# Redesigning a minibinder against an ArsR-family regulator

The binder covers a largely hydrophobic, helical surface on an ArsR-family DNA-binding transcriptional regulator from Actinomycetes. Leucines and aromatic side chains line this surface, with charged residues around its edges.

Target sequence: MTTYPTDAWAALGDPRRREIVERLADRPQTVAELTGELPISQPAISQHLKVLRDSELVSFRPDGARRVYQLRPDGIAALRADLDRFWSSALANFKQLADAEAASPKEK

Starting design, a helical minibinder of 71 residues: MSRRSEELEEALREVAEEFARKLSENKELFRRSGIDLGPLFSEAKEALRAVGGSVAREALEEFEELERRFQ

The two are predicted to dock like this:
Amino acid sequence: MTTYPTDAWAALGDPRRREIVERLADRPQTVAELTGELPISQPAISQHLKVLRDSELVSFRPDGARRVYQLRPDGIAALRADLDRFWSSALANFKQLADAEAASPKEK
Amino acid sequence: MSRRSEELEEALREVAEEFARKLSENKELFRRSGIDLGPLFSEAKEALRAVGGSVAREALEEFEELERRFQ
Repeated sequence: MTTYPTDAWAALGDPRRREIVERLADRPQTVAELTGELPISQPAISQHLKVLRDSELVSFRPDGARRVYQLRPDGIAALRADLDRFWSSALANFKQLADAEAASPKEK
Repeated sequence: MSRRSEELEEALREVAEEFARKLSENKELFRRSGIDLGPLFSEAKEALRAVGGSVAREALEEFEELERRFQ
């Protein structure tokens, strides 16, 4: 079970989408601005932004006829929280197995 | 030595590798977003020390190296 509503980690599996979110981490930007900074075509950037928006990692606000995209702080915080839960849960299970191992097999 | 001990070590290795991969691939995103990973590294290292064993020590070394790269 993921702790994120949609495949945010999967969205970040694409290096081009990682470059986009890194730029948005620096500042909000339009599609035109991202196209000027990245070696990614404008139609591809628009498609990537849709994926990132569907995964709740980015949002936009209107600025006249343009959309200004930005990282959602809640989306980034959720990734951080997911790492905490993943690690804590896995290690708790691992510790339980280790404790059971120490109580049983080595005594034979 | 025991079968359960080997399964435990493999599970820990898989968890540590997946964790390190997620952090490594997204290092710049976390850094630029101002996300403080210090508490996460501290908690992970403490847990690995508590588990013990050679696999946990290897994972601990990997985490310490990853933490230095985030500096």

The structures and binding effects described here all come from computation rather than measurement. Each round changes several binder residues in the working design, initially the starting sequence, and the changes carry forward only if the result ranks better.

## Round 1: glutamate 25 to alanine, phenylalanine 30 to leucine, leucine 48 to valine

This variant is predicted to bind much more weakly, and no reliable complex emerges. In helix 1, Glu25 forms a salt bridge with target Arg18, while Phe30 rests on target Trp9 and Leu83. Leu48, in helix 2, meets target Trp87. All three replacements are smaller, so lost packing and charge pairing may both contribute.

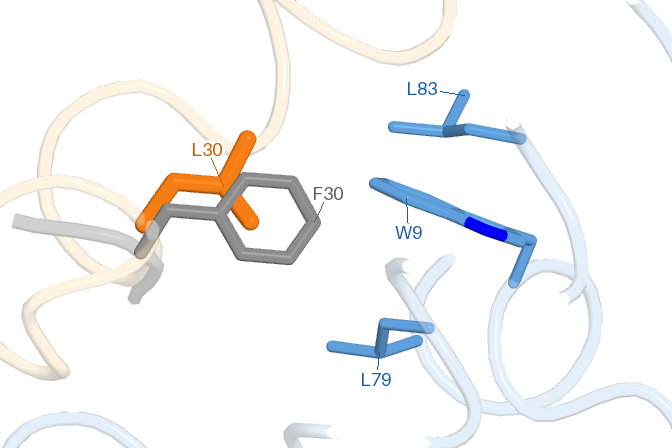
Phenylalanine 30 to leucine near target Trp9, Leu79 and Leu83, with the old side chain gray, the new one orange and target residues blue. Only one of the repeated predictions is pictured each time, with dashes for its possible hydrogen bonds; the text follows the consensus of the predictions, so the two can differ.

## Round 2: glutamate 9 to arginine, leucine 29 to histidine, phenylalanine 30 to leucine

Predicted affinity is far lower, with no dependable binding arrangement. In helix 1, Glu9 has no persistent partner, but Leu29 sits against target Leu12, Val21 and Ile76. Polar histidine probably suits that greasy patch poorly, and the Phe30 ring is again missing.

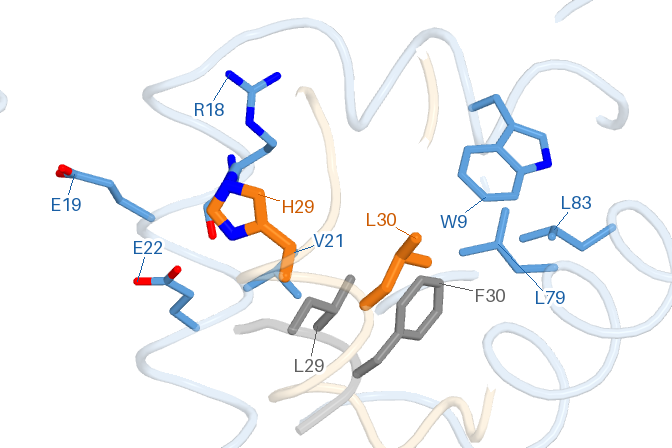
Leucine 29 to histidine and phenylalanine 30 to leucine near target Trp9, Val21 and Leu83.

## Round 3: arginine 4 to leucine, lysine 22 to isoleucine, leucine 29 to phenylalanine

The design ranks far worse and cannot be placed with confidence. Arg4, early in helix 1, only grazes the target, whereas Lys22 lies against target Trp9 and Leu83. Branched isoleucine may lack lysine's reach, and phenylalanine may crowd the Leu29 site.

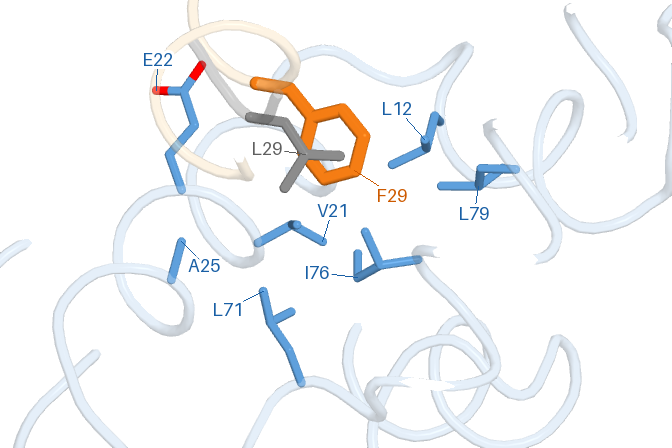
Leucine 29 to phenylalanine near target Leu12, Val21 and Ile76.

## Round 4: glutamate 7 to alanine, isoleucine 35 to valine, alanine 44 to valine

This combination is predicted to bind more tightly and becomes the working design. Position 7 stays off the interface. In the loop, Val35 keeps target Arg80 but loses Ile76. Val44 brings more hydrophobic surface to target Trp87, which its helix 2 neighbors Glu43 and Ala47 now also touch. Closer seating around that ring may explain the gain, though no change is isolated.

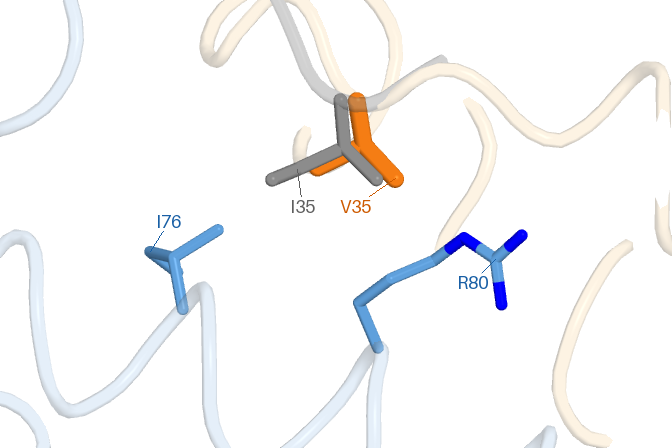
Isoleucine 35 to valine beside target Ile76 and Arg80.

## Round 5: alanine 11 to glycine, phenylalanine 19 to alanine, phenylalanine 30 to isoleucine

The result is expected to be a much weaker binder, and its placement is uncertain. Helix 1 gives up Ala11 against target Phe94, Phe19 against target Leu83, Phe86 and Trp87, and Phe30 against target Trp9 and Leu79. Stripping that bulk probably leaves gaps, and glycine tends to loosen helices.

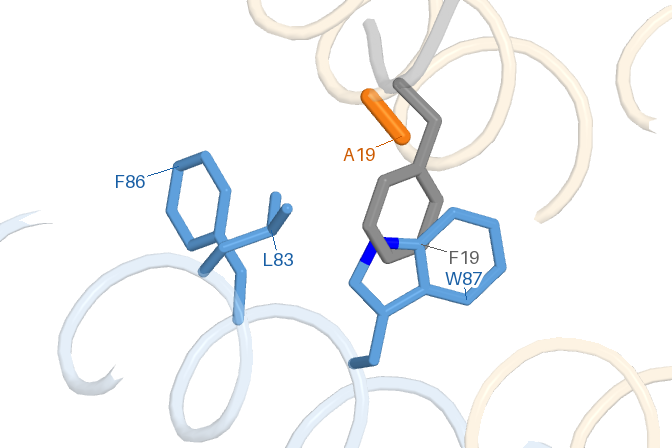
Phenylalanine 19 to alanine beside target Leu83, Phe86 and Trp87.

## Round 6: asparagine 26 to phenylalanine, leucine 29 to phenylalanine, glutamate 43 to leucine

These changes are predicted to impair binding severely, leaving no trustworthy complex. Asn26 and Leu29, a helical turn apart, both touch target Leu12, so two rings may overfill that space. The contribution of replacing Glu43 beside target Trp87 is unclear.

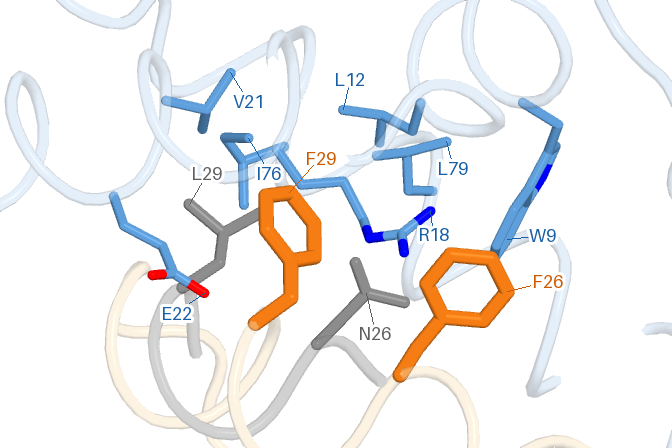
Asparagine 26 and leucine 29, each to phenylalanine, near target Leu12 and Val21.

## Round 7: methionine 1 to serine, glutamate 18 to isoleucine, valine 51 to isoleucine

Predicted affinity is higher, and all three changes carry forward. The N-terminal residue stays clear of the target. Ile18, in helix 1, offers target Phe86 a hydrocarbon partner in place of an acid, and Ile51, in helix 2, reaches target Phe94, which valine does not steadily contact. Either could account for the gain.

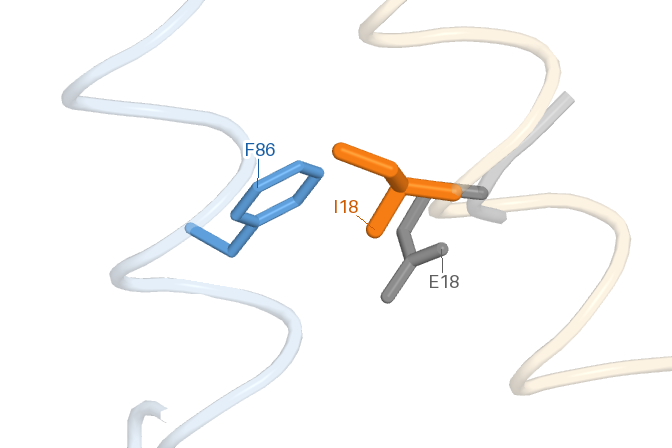
Glutamate 18 to isoleucine beside target Phe86.

## Round 8: leucine 29 to isoleucine, glutamate 43 to leucine, isoleucine 51 to threonine

This variant ranks far worse. Ile29 picks up target Arg18 but loses Ile76, Leu43 only brushes target Trp87, and the smaller, polar Thr51 lets go of target Phe94. Packing thins at several sites, a likely cause.

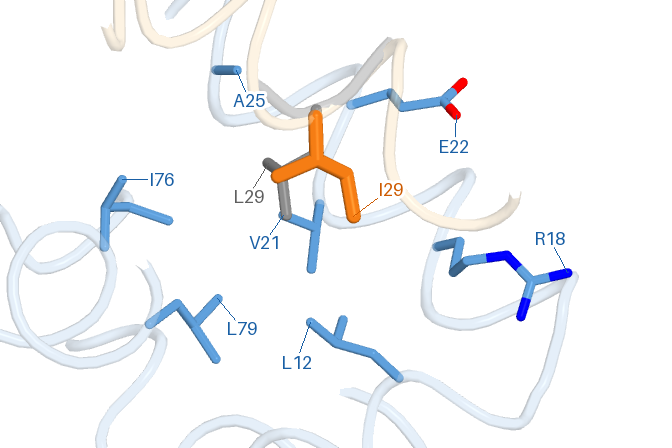
Leucine 29 to isoleucine near target Leu12, Arg18, Val21 and Ile76.

## Round 9: arginine 4 to glycine, phenylalanine 30 to leucine, glutamate 43 to isoleucine

The design is predicted to bind far more weakly, without a convincing bound position. In the working design, Arg4 lies on target Glu101 and Ser104, and Glu43 on target Trp87. Both are replaced, but the recurring suspect is the loss of Phe30, whose flat ring spans target Trp9, Leu79 and Leu83.

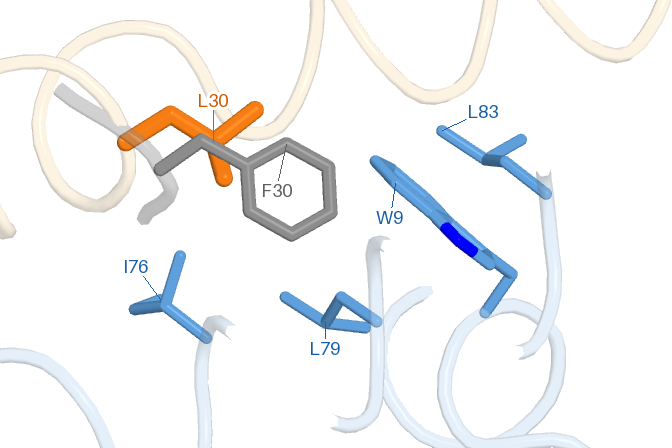
Phenylalanine 30 to leucine near target Trp9, Ile76, Leu79 and Leu83.

## Round 10: arginine 4 to glutamate, isoleucine 18 to valine, valine 35 to isoleucine

This set is expected to give a weaker binder. Glu4 hydrogen-bonds to target Ser104 but puts an acid beside target Glu101. Val18 still touches target Phe86, and Ile35 regains target Ile76. Meanwhile binder Phe19 and Leu23 slip off target Leu83, which may outweigh the new contacts.

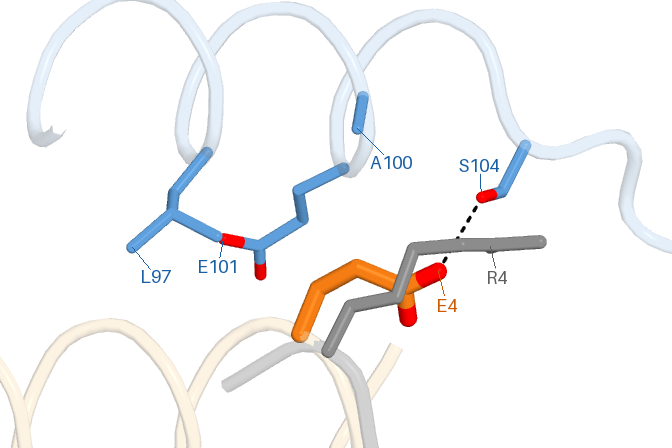
Arginine 4 to glutamate near target Ala100, Glu101 and Ser104.

## Round 11: serine 2 to valine, phenylalanine 19 to isoleucine, arginine 32 to glutamate

Predicted affinity is essentially unchanged, so the working design stays. Val2 loses a marginal contact. Ile19 retains target Leu83, Phe86 and Trp87, suggesting that a large aliphatic group can serve here. Glu32, late in helix 1, forfeits the salt bridge to target Asp26, while Arg4 gains one with target Glu101, perhaps compensating.

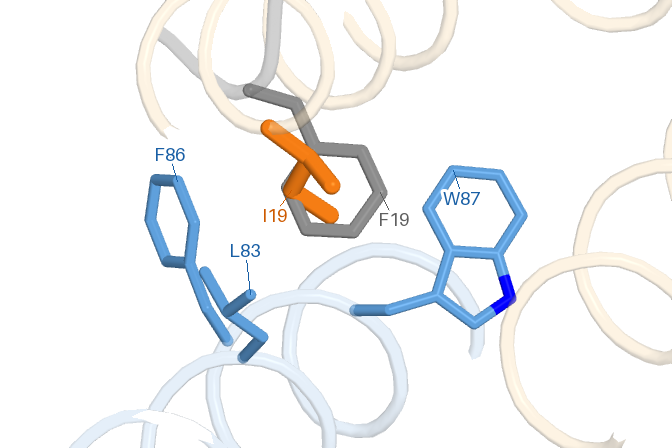
Phenylalanine 19 to isoleucine beside target Leu83, Phe86 and Trp87.

## Round 12: serine 5 to leucine, glutamate 25 to aspartate, valine 44 to leucine

The changes are predicted to impair binding. Leu5, in helix 1, settles against target Glu101, but the shorter Asp25 loses both the salt bridge and the backbone hydrogen bond to target Arg18. Leu44 keeps target Trp87, yet binder Leu40 leaves that ring and Ile51 leaves target Phe94, hinting that helix 2 shifts.

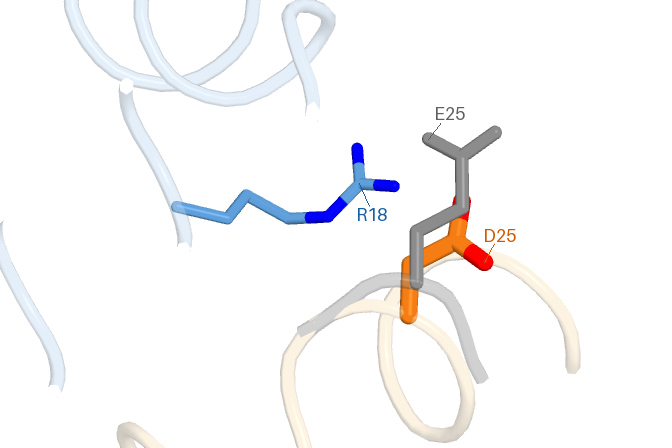
Glutamate 25 to aspartate beside target Arg18.

## Round 13: leucine 8 to methionine, arginine 32 to lysine, leucine 37 to tyrosine

Here predicted affinity is much lower. Met8, in helix 1, trades target Phe94 for Ala98, while Lys32 preserves the bridge to target Asp26. Tyr37, in helix 2, extends from target Arg80 to Leu83, possibly displacing binder Leu40, which loses that leucine. The bridge from Glu25 to target Arg18 also breaks.

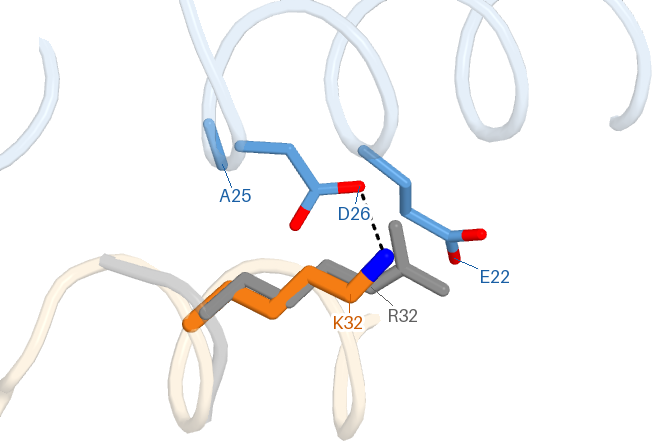
Arginine 32 to lysine near target Glu22, Ala25 and Asp26.

## Round 14: leucine 12 to tyrosine, glutamate 25 to alanine, phenylalanine 30 to tyrosine

The variant ranks far worse and yields no credible complex. Binder Leu12, in helix 1, faces target Phe94, and Phe30 occupies the hydrophobic patch at target Trp9. Tyrosine could bury an unpaired hydroxyl at either site, while Ala25 cannot pair with target Arg18.

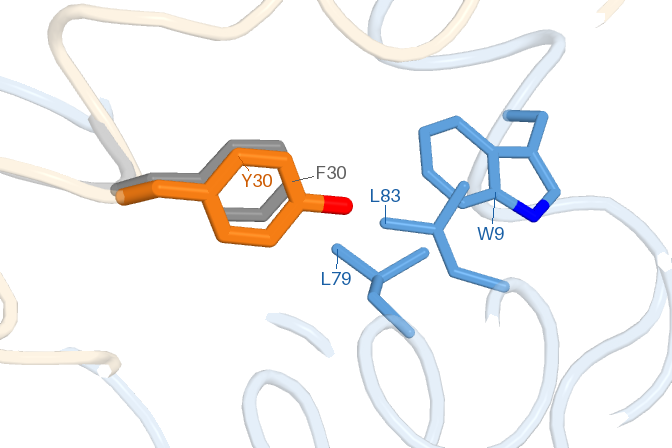
Phenylalanine 30 to tyrosine near target Trp9, Leu79 and Leu83.

## Round 15: phenylalanine 30 to tyrosine, leucine 40 to arginine, glutamate 43 to asparagine

A much weaker binder is expected, again with no reliable placement. Besides adding the hydroxyl at position 30, this round puts a charge where Leu40, in helix 2, covers target Leu83 and Trp87, and shortens Glu43 beside that tryptophan. Burying polar groups is the plausible cost.

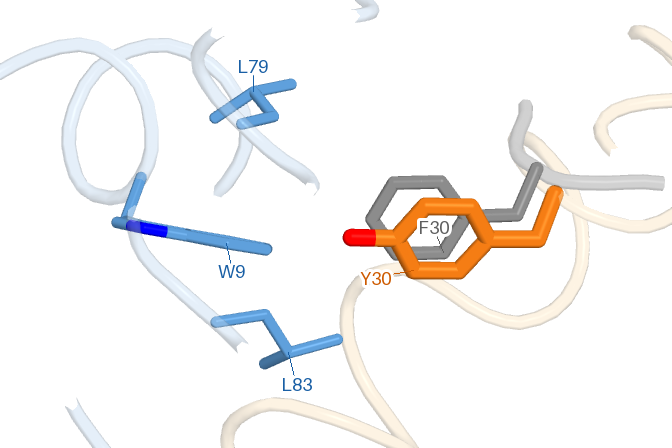
Phenylalanine 30 to tyrosine, with target Trp9, Leu79 and Leu83.

## Round 16: leucine 12 to phenylalanine, glutamate 14 to arginine, arginine 32 to lysine

These changes are predicted to improve binding and enter the working design. Phe12 keeps target Phe94 and adds Trp87, while binder Val44 and Leu48 gain target Leu91, although Ala11 and Val15 lose target Phe94. Position 14 has no steady partner, and Lys32 maintains the bridge to target Asp26. The added aromatic packing is an attractive but unproven explanation.

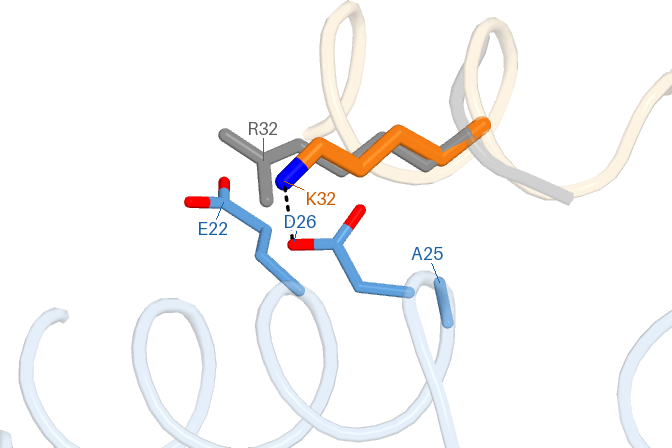
Arginine 32 to lysine, with target Glu22, Ala25 and Asp26.

## Round 17: serine 5 to arginine, leucine 8 to alanine, leucine 29 to phenylalanine

This design is predicted to bind much more weakly. Arg5 turns a hydrogen bond with target Glu101 into a salt bridge, and Phe29 adds target Leu71. However, Ala8 keeps only target Phe94, surrendering Leu97 and Ala98, a loss the additions apparently cannot offset.

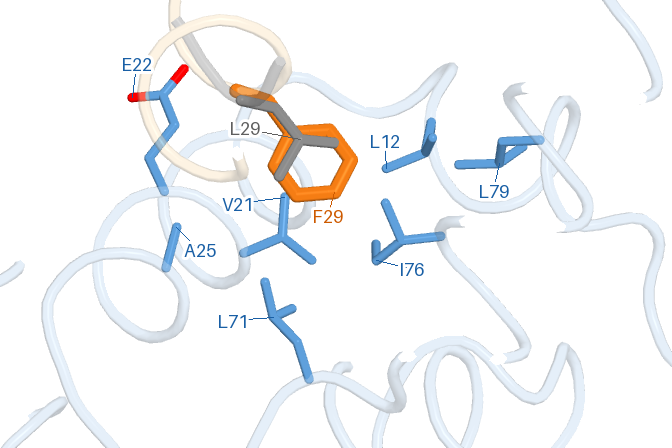
Leucine 29 to phenylalanine near target Leu12, Val21, Leu71 and Ile76.

## Round 18: arginine 4 to leucine, serine 5 to arginine, leucine 29 to phenylalanine

The variant ranks worse. Leu4 cannot form the salt bridge to target Glu101, and Arg5 scarcely reaches that residue. Phe29 again adds target Leu71, though more contact need not mean better fit. The drop is smaller than in round 17, suggesting that Leu8 matters more than Arg4.

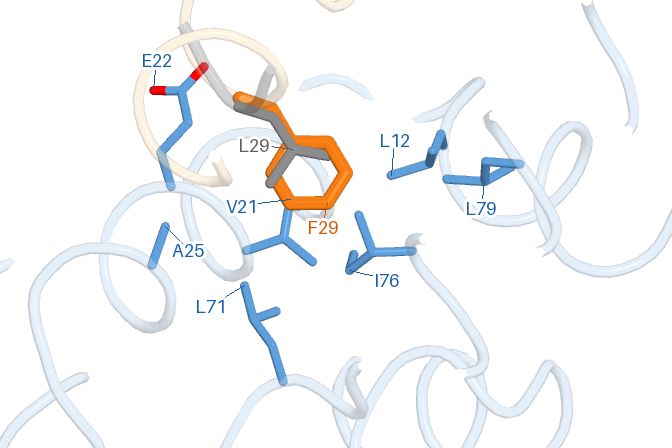
Leucine 29 to phenylalanine, with target Val21, Leu71, Ile76 and Leu79.

## Round 19: valine 15 to methionine, glutamate 25 to glutamine, proline 39 to glutamate

Predicted affinity is lower. Met15, in helix 1, keeps target Phe86 and Ala90 but loses Trp87. Neutral Gln25 retains the backbone hydrogen bond to target Arg18 without the salt bridge. Position 39, in helix 2, remains peripheral, but binder Asp36, Leu40 and Val44 lose their respective holds on target Arg80, Trp87 and Leu91. These losses probably outweigh the packing gained elsewhere.

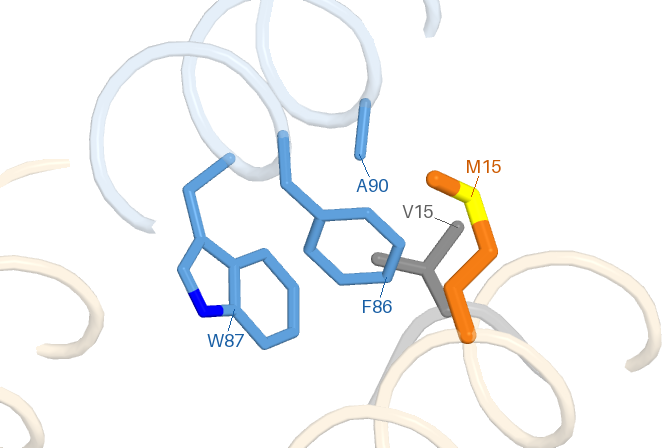
Valine 15 to methionine beside target Phe86, Trp87 and Ala90.

## What this target wants from a binder

The best design comes from round 16 and includes the changes from rounds 4 and 7. It ranks far better than the start, with a confidently predicted interface.

Final sequence: SSRRSEALEEAFRRVAEIFARKLSENKELFRKSGVDLGPLFSEVKEALRAIGGSVAREALEEFEELERRFQ

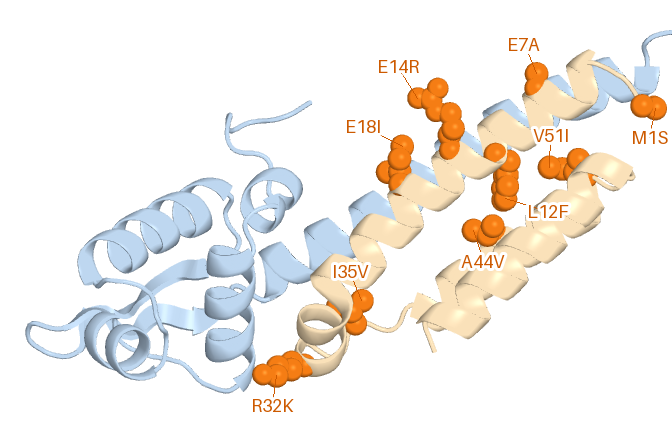
The final complex, with the target pale blue, the binder pale orange and side chains that differ from the start as orange spheres.

The predictions favor close hydrophobic coverage of target Leu83, Phe86, Trp87, Leu91 and Phe94. The binder supplies it with Leu8, Phe12, Val15, Ile18 and a large nonpolar residue at 19 in helix 1, and Leu40, Val44, Leu48 and Ile51 in helix 2. Around target Trp9, Leu12 and Val21, they favor binder Leu29 and Phe30; every variant replacing either ranks worse, though always alongside other changes.

At the edges, the predictions favor complementary charges: a full-length glutamate at binder position 25 for target Arg18, a base at 32 for target Asp26, and arginine at 4 for target Glu101. They disfavor shrinking the hydrophobic anchors to alanine, putting hydroxyls or charges into nonpolar patches, and adding rings around position 29.